The target is a fungal Cu-Zn superoxide dismutase, an enzyme that converts superoxide into oxygen and hydrogen peroxide.

Target sequence: MVKAVTVLRGDAKVSGTVIFEQASEGAPTTITYDITGNDANAKRGFHIHTFGDNTNGCTSAGPHFNPFGKTHGAPSDEARHVGDLGNIETDAQGNAKGTITDSLVQLIGPNSVIGRTVVVHAGTDDLGKGDNEESLKTGNAGPRPACGVIGISS

The site is mostly loops, including target D11, A12, N56 and G142 to P145, with helical stretches at T59 to S60 and E133 to T138.

The binder is a helical miniprotein of 66 residues, which at first has no reliably predicted pose.

Starting sequence: SSMSFEEFEEFVERELEKARREGEYDVAEFFSDILWLLRRPARGNPEKLEKYQRMVEEYRRRFLGQ

Backbone model:
């Protein structure tokens, strides 16, 4: 069992925590999020980005974590980035609280996401189904109001 | 100090359009992020305006060689 956590921070009012739990290498990872400060009743892109580098805001975290050289997609798509976790959905108070189980996100092994960055975007991820080239790279999810580096947890 | 809010916003918009035209989507994402911050948390906040100007200067130097 490996556990990792991040605290999402930024200049906007979006903030929260994301907890990762994986039983053993190759097992699905459970991702539990509790994020506040978003717009009400919205969908927001939720991705793991390549670098645990927040030295220039959330932009220094780089592109979606994509160790296998795929295009951007939905979590359920065969063609997706490892970091492609789709959208979180906010309630009437602007809170998003939930759990994702994902088989590509790993905490153990050569493509571990520990030391990389979670970003909650200001826009909606089109899941690779937009009508432009950017859809296959970023999902047109837009700006990065909050992010955090994923660290090992007790 | 070197640019007003409006001058800086216009500069960021031009850089965003340029990056999109050139297919530099990571660069476009950076300037889109700055533009969003200018229009929401930096509105009427000179301390945040200065912060974002420094972030643009750092990004240009570090990643664009400028």
């Amino acid at each position: 069992m490996v556990k990792a956590v991040t605290v999402l921070r930024g200049d906007a009012k979006v903030s929260g925590t994301v907890i990762f739990e994986q039983a053993s290498e190759g097992a699905p990872t459970t991702i539990t999020y509790d994020i506040t400060g978003n717009d009400a009743n919205a969908k927001r892109g939720f991705h793991i980005h390549t670098f645990g580098d927040n030295t220039n805001g959330c932009t220094s975290a780089g592109p979606h974590f994509n160790p296998f050289g795929k295009t951007h997609g939905a979590p359920s798509d065969e063609a997706r980035h490892v970091g492609d976790l789709g959208n979180i959905e906010t309630d009437a108070q602007g809170n998003a609280k939930g759990t994702i189980t994902d088989s590509l996100v790993q905490l153990i092994g050569p493509n571990s996401v520990i030391g990389r960055t979670v970003v909650v975007h200001a826009g909606t991820d089109d899941l690779g189904k937009g009508d432009n080239e950017e859809s296959l790279k970023t999902g047109n999810a837009g700006p990065r109001p909050a992010c955090g580096v994923i660290g090992i947890s007790s | 100090s070197s640019m007003s809010f409006e001058e800086f916003e216009e500069f960021v918009e031009r850089e965003l359009e340029k990056a999109r035209r050139e297919g530099e989507y990571d660069v476009a994402e950076f300037f889109s992020d700055i533009l969003w911050l200018l229009r929401r948390p930096a509105r009427g906040n000179p301390e945040k305006l200065e912060k974002y100007q420094r972030m643009v200067e750092e990004y240009r130097r570090r990643f664009l060689g400028q």

All structures and binding effects here are computed predictions, not experimental findings. Every substitution is in the binder, and each mutant is compared with the baseline, the best design so far.

## D33N/P41F

Does D33N/P41F lose affinity for the target? No, it is predicted to gain affinity and becomes the baseline. A defined pose appears, with both new residues on helix 2. N33 hydrogen-bonds to target T59 and the R144 backbone and lies against P143 and R144, while F41 rests on target D11 and A12. Either substitution, or both, may be responsible.

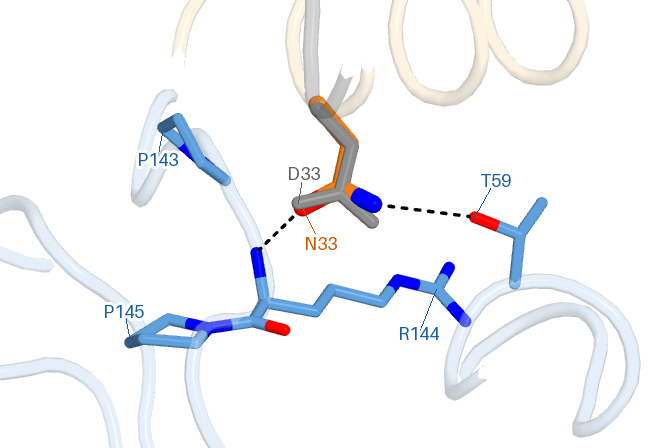
D33N beside target T59, P143, R144 and P145, with the old side chain gray, the new one orange and target residues blue. These views use one predicted model apiece and draw its polar contacts as dashes; the text goes by what most predictions agree on, which may be fewer bonds.

## N33P/M55F

Which way does N33P/M55F shift affinity? Sharply downward in the prediction, with no dependable pose. Proline cannot make the side-chain hydrogen bonds of N33 and tends to break helices. On helix 3, a rigid ring replaces the flexible M55 that lay against target N56. Either could be costly.

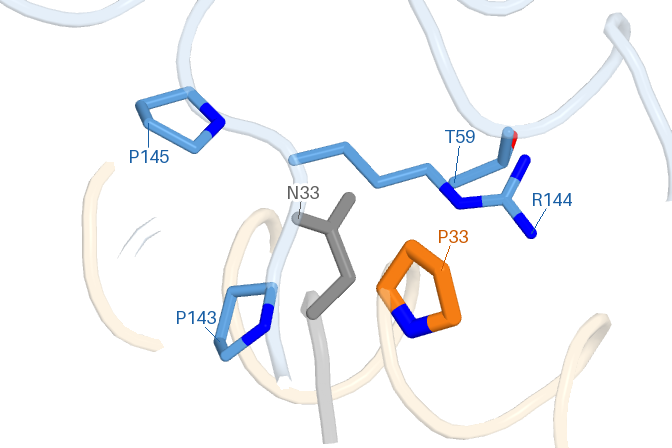
N33P with target T59, P143, R144 and P145.

## D26Q

How does D26Q affect the favourability of binding? It is computed to go down, and the pose becomes uncertain. Binder D26, on helix 2, has no stable target contact in this baseline, so the contacts do not explain the cost of removing its charge.

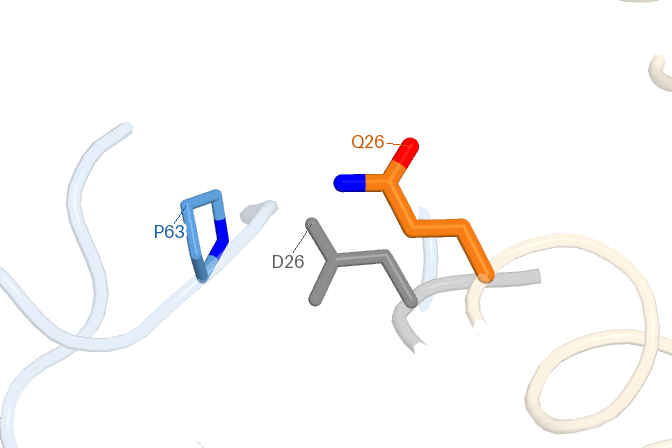
D26Q near target P63.

## S32I

Does S32I improve, impair or maintain binding? It likely improves binding, by prediction, and is carried forward. Serine on helix 2 only grazes target P143, whereas isoleucine packs against it. The larger, nonpolar side chain probably suits the proline ring better.

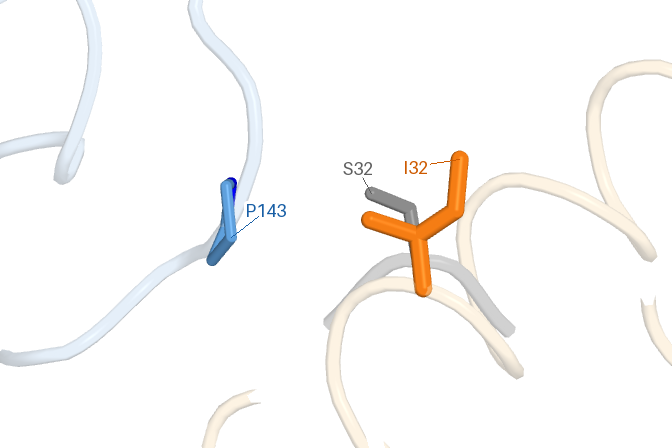
S32I beside target P143.

## L37I/M55K

Does L37I/M55K lose affinity? Yes, the predicted loss is large, and no clear pose remains. Binder L37 only brushed target D11, and M55 made a backbone hydrogen bond to target N56. Isoleucine favors helices less than leucine and lysine adds a charge, but their effects cannot be separated.

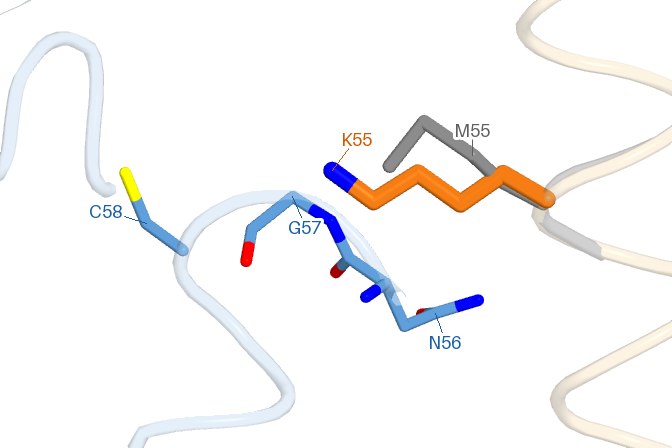
M55K, laid onto the earlier pose, with target N56, G57 and C58.

## N45D/F63Y

In which direction does N45D/F63Y move affinity? Neither: predicted affinity is about the same, and the baseline stays. Binder positions 45, in a loop, and 63, on helix 3, make no lasting target contact before or after. Binder E58 newly touches target N56, with no evident benefit.

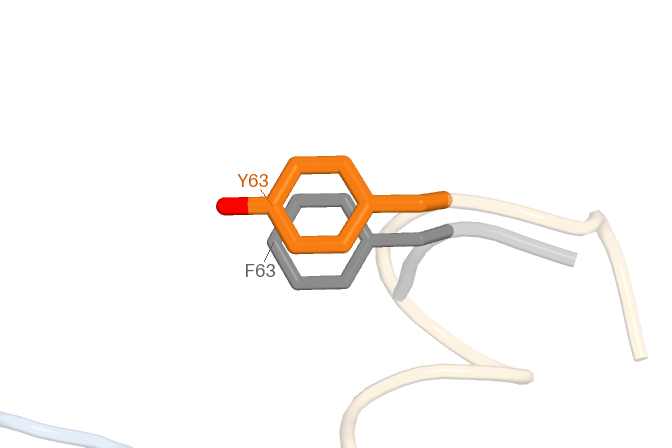
F63Y, with no target residue near enough to draw.

## K51E/Y52F

What does K51E/Y52F do to the favourability of binding? It falls steeply in the model, and the binder sits differently. On helix 3, K51 formed a salt bridge with target D11 and Y52 hydrogen-bonded to it. Both contacts vanish, plausibly because glutamate repels aspartate and phenylalanine lacks the hydroxyl.

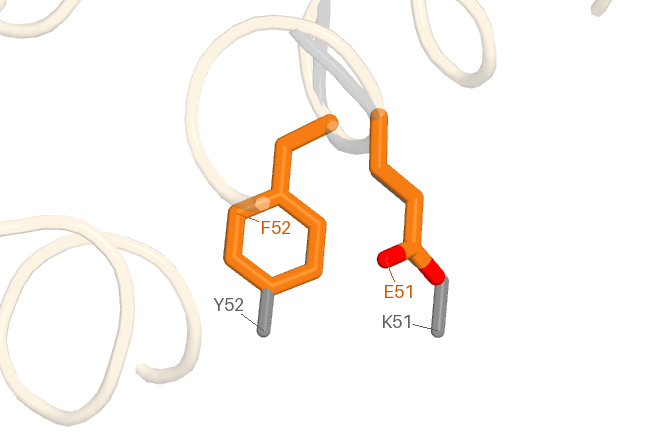
K51E/Y52F, with the old binder laid onto the new pose and no target residue close enough to show.

## F30D/K51R

Is binding improved, impaired or maintained by F30D/K51R? It is predicted to improve greatly, making this mutant the baseline. On helix 2, D30 keeps the contact phenylalanine had with target T59 and adds a salt bridge to R144. R51 preserves the bridge to target D11.

Elsewhere, binder R20 now pairs with target E134, binder D26 meets target P63, and binder E29 meets target T138. An acid facing R144 is a plausible source of the gain, though neither substitution is tested alone.

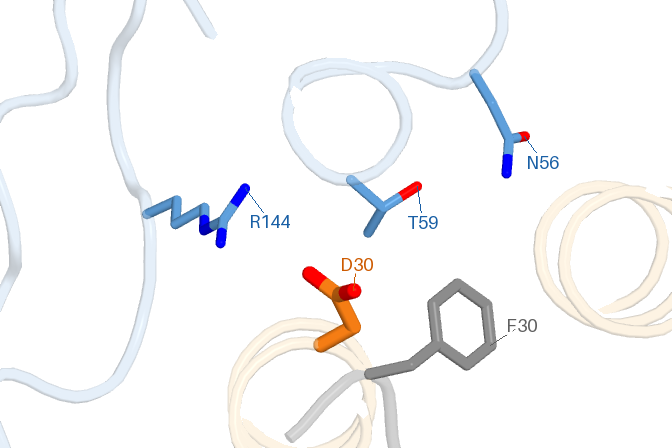
F30D with target N56, T59 and R144.

## F41N/F63H

Does F41N/F63H give up affinity? Yes, a great deal, according to the prediction. F41 covered target D11 and A12, and F63 touches target S60 in this baseline. Neither polar replacement holds a contact. Binder D26, I34 and W36 also lose their packing against target P63, T59 and A12, respectively.

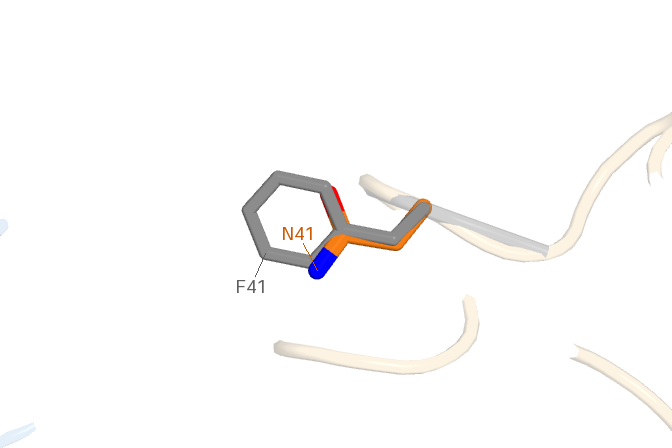
F41N, with the old binder laid onto the new pose and no target residue within drawing range.

## D26M/D30L

Which way does affinity go with D26M/D30L? Downward in the model, with a changed pose. The two aspartates formed salt bridges with target K137 and R144. M26 instead lies against target N56, T59 and S60, and L30 finds no stable partner. The new nonpolar contacts apparently do not make up for the lost charge pairs.

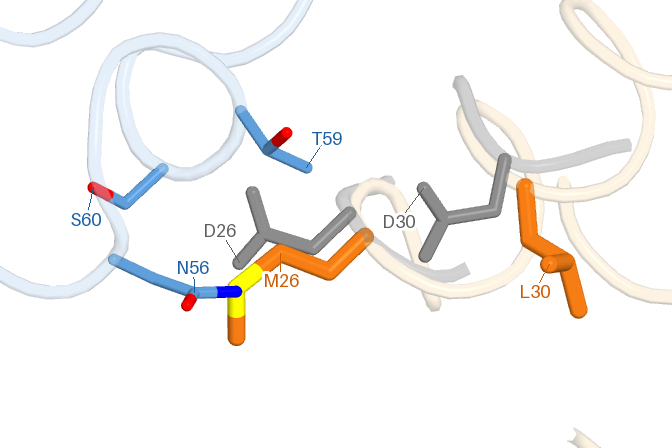
D26M/D30L, with the old binder laid onto the new pose, near target N56, T59 and S60.

## F41E

How does the favourability of binding respond to F41E? The computed value drops far. Glutamate only skims target D11, where the ring covered both D11 and A12, and the like charges probably repel. Binder K48 also loses its salt bridge to D11, and binder M55 leaves target T59.

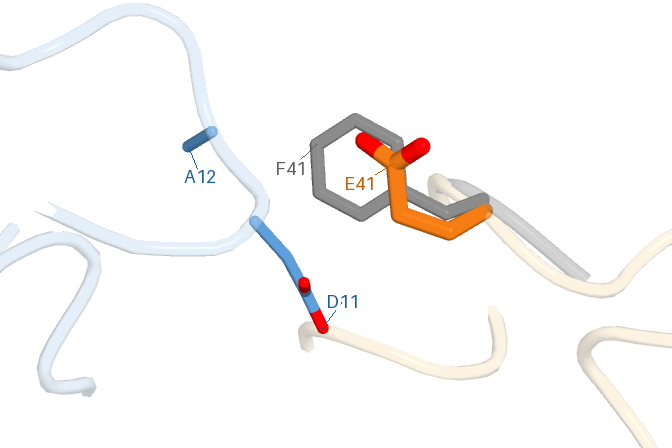
F41E beside target D11 and A12.

## E29W

Would E29W improve, impair or maintain binding? It is expected to impair it severely, leaving no reliable pose. On helix 2, E29 lay against target T138 and paired with R144. Tryptophan removes that charge and may be too bulky for the space.

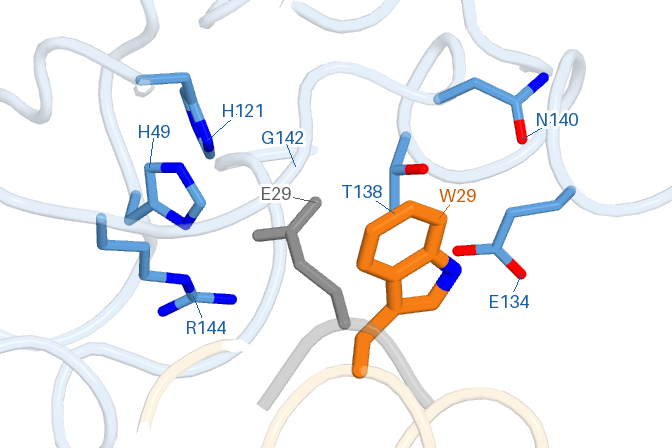
E29W among target H49, H121, E134, T138 and R144.

## Y52F/Y59R

Is affinity lost with Y52F/Y59R? Yes, heavily in the prediction, and the pose is no longer well defined. F52 cannot hydrogen-bond to target D11, and R59 puts a charged chain where a helix 3 ring rested on target T59. Both mutants containing Y52F fare badly, but each carries another substitution.

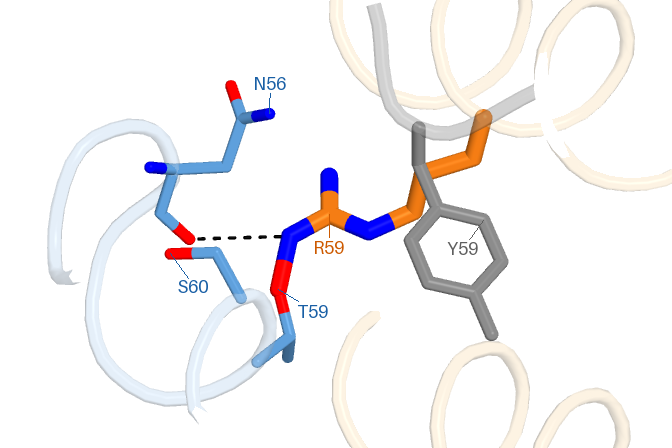
Y59R with target N56, T59 and S60.

## L37N

Where does L37N take affinity? Far downward, by prediction. Both residues make only a glancing contact with target D11, yet binder M55 and E58 lose their packing on target T59 and N56. Leucine may help hold helices 2 and 3 in position.

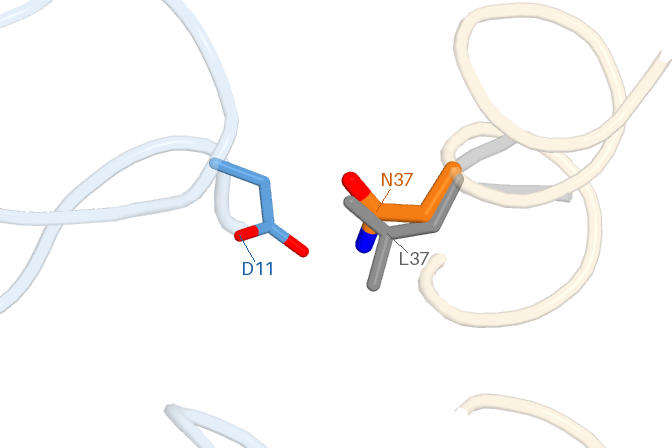
L37N near target D11.

## E29Y/R51K

How is the favourability of binding affected by E29Y/R51K? It declines greatly in the model, with no trustworthy pose. Tyrosine removes the acid facing target R144, as tryptophan did. Lysine at binder position 51 paired with target D11 in earlier baselines, so E29Y is the likelier cause, though R51K may contribute.

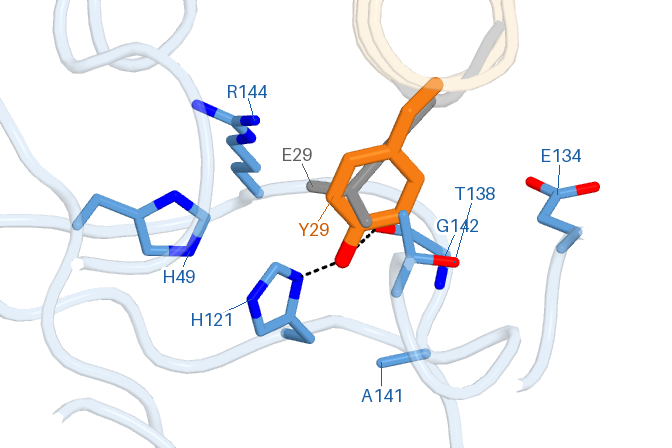
E29Y among target H49, H121, E134, T138 and R144.

## L37K

Does L37K help, harm or maintain binding? It is predicted to harm it greatly, and the pose becomes uncertain. Leucine's slight touch on target D11 does little to explain this. A positive charge near that acid brings no benefit, which again suggests a structural role for leucine.

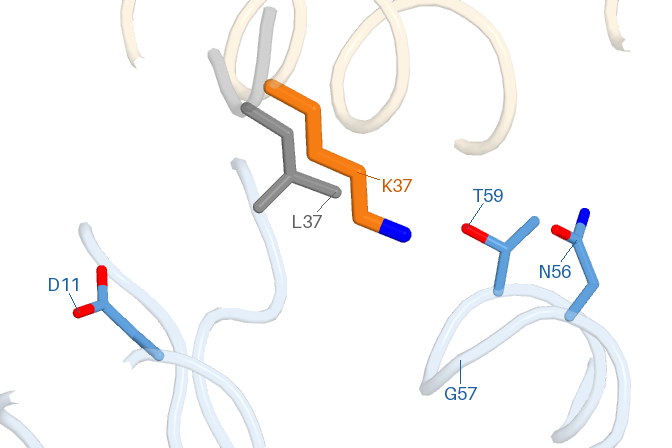
L37K with target D11, N56, G57 and T59.

## F41L

Does the F41L mutant lose affinity? Yes, the modelled loss is large. Leucine fails to hold target D11 and A12. Binder K48 loses its bridge to D11, and binder M55 its packing on target N56 and T59. With asparagine, glutamate and leucine all faring poorly, the ring's size and shape seem to matter beyond being nonpolar.

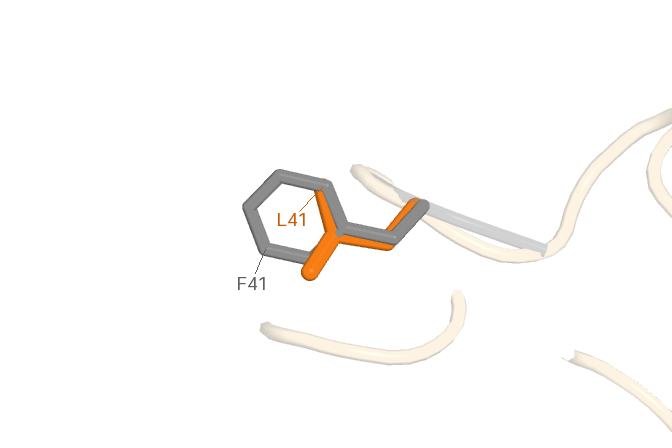
F41L, with the old binder laid onto the new pose and no target residue near enough to appear.

## R20Y/F63L

In which direction does R20Y/F63L shift affinity? Steeply downward in the prediction, without a settled pose. Tyrosine cannot form the salt bridge from R20, on helix 1, to target E134, and leucine replaces the ring that touched target S60. The pair does not reveal which matters more.

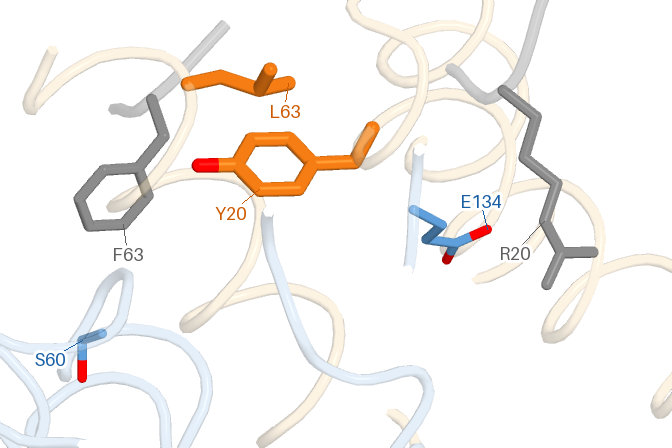
R20Y/F63L, laid onto the earlier pose, with target E134 and S60.

## R20L

What happens to the favourability of binding with R20L? It is computed to fall sharply, and again no reliable pose emerges. Here the loss of arginine is isolated, suggesting that its charge pair with target E134 helps anchor the binder.

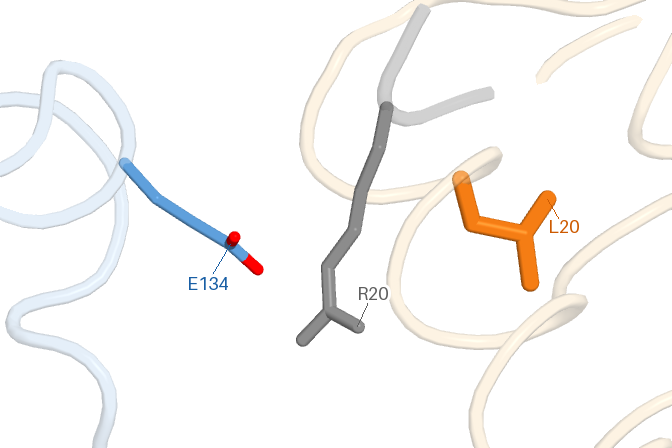
R20L, laid onto the earlier pose, near target E134.

## What the predictions favor

The best design carries F30D/S32I/D33N/P41F/K51R. Its predicted binding is far better than that of the starting design, with a confidently modelled interface.

Final sequence: SSMSFEEFEEFVERELEKARREGEYDVAEDFINILWLLRRFARGNPEKLERYQRMVEEYRRRFLGQ

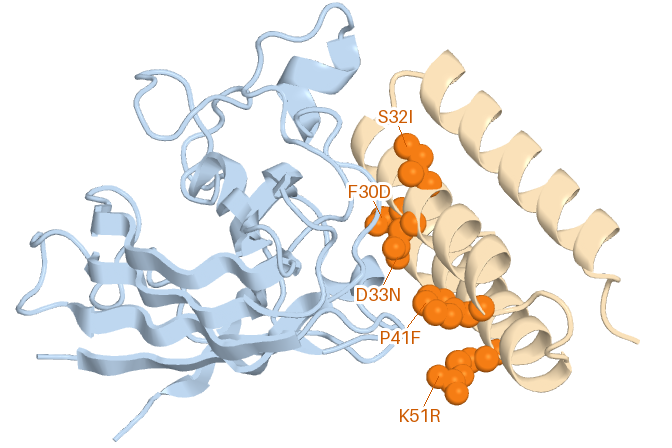
The final complex, with the target pale blue, the binder pale orange and side chains that differ from the start as orange spheres.

The predictions favor matching this site's charges. Binder acids at 29 and 30 face target R144, and another at 26 faces K137. Binder R20 pairs with target E134, while binder K48, R51 and the Y52 hydroxyl surround target D11.

They also favor closely fitted contacts: isoleucine at binder position 32 against target P143, asparagine at 33 bonding to target T59 and the R144 backbone, and phenylalanine at 41 over target D11 and A12. Binder Y25, W36, M55, Y59 and F63 add packing and R62 pairs with target D53, though none of these is tested alone.

The models disfavor acids facing target D11, uncharged replacements for the salt-bridging residues, bulky rings at binder position 29 and smaller side chains at 41. They also favor keeping binder L37, despite how little it touches the target.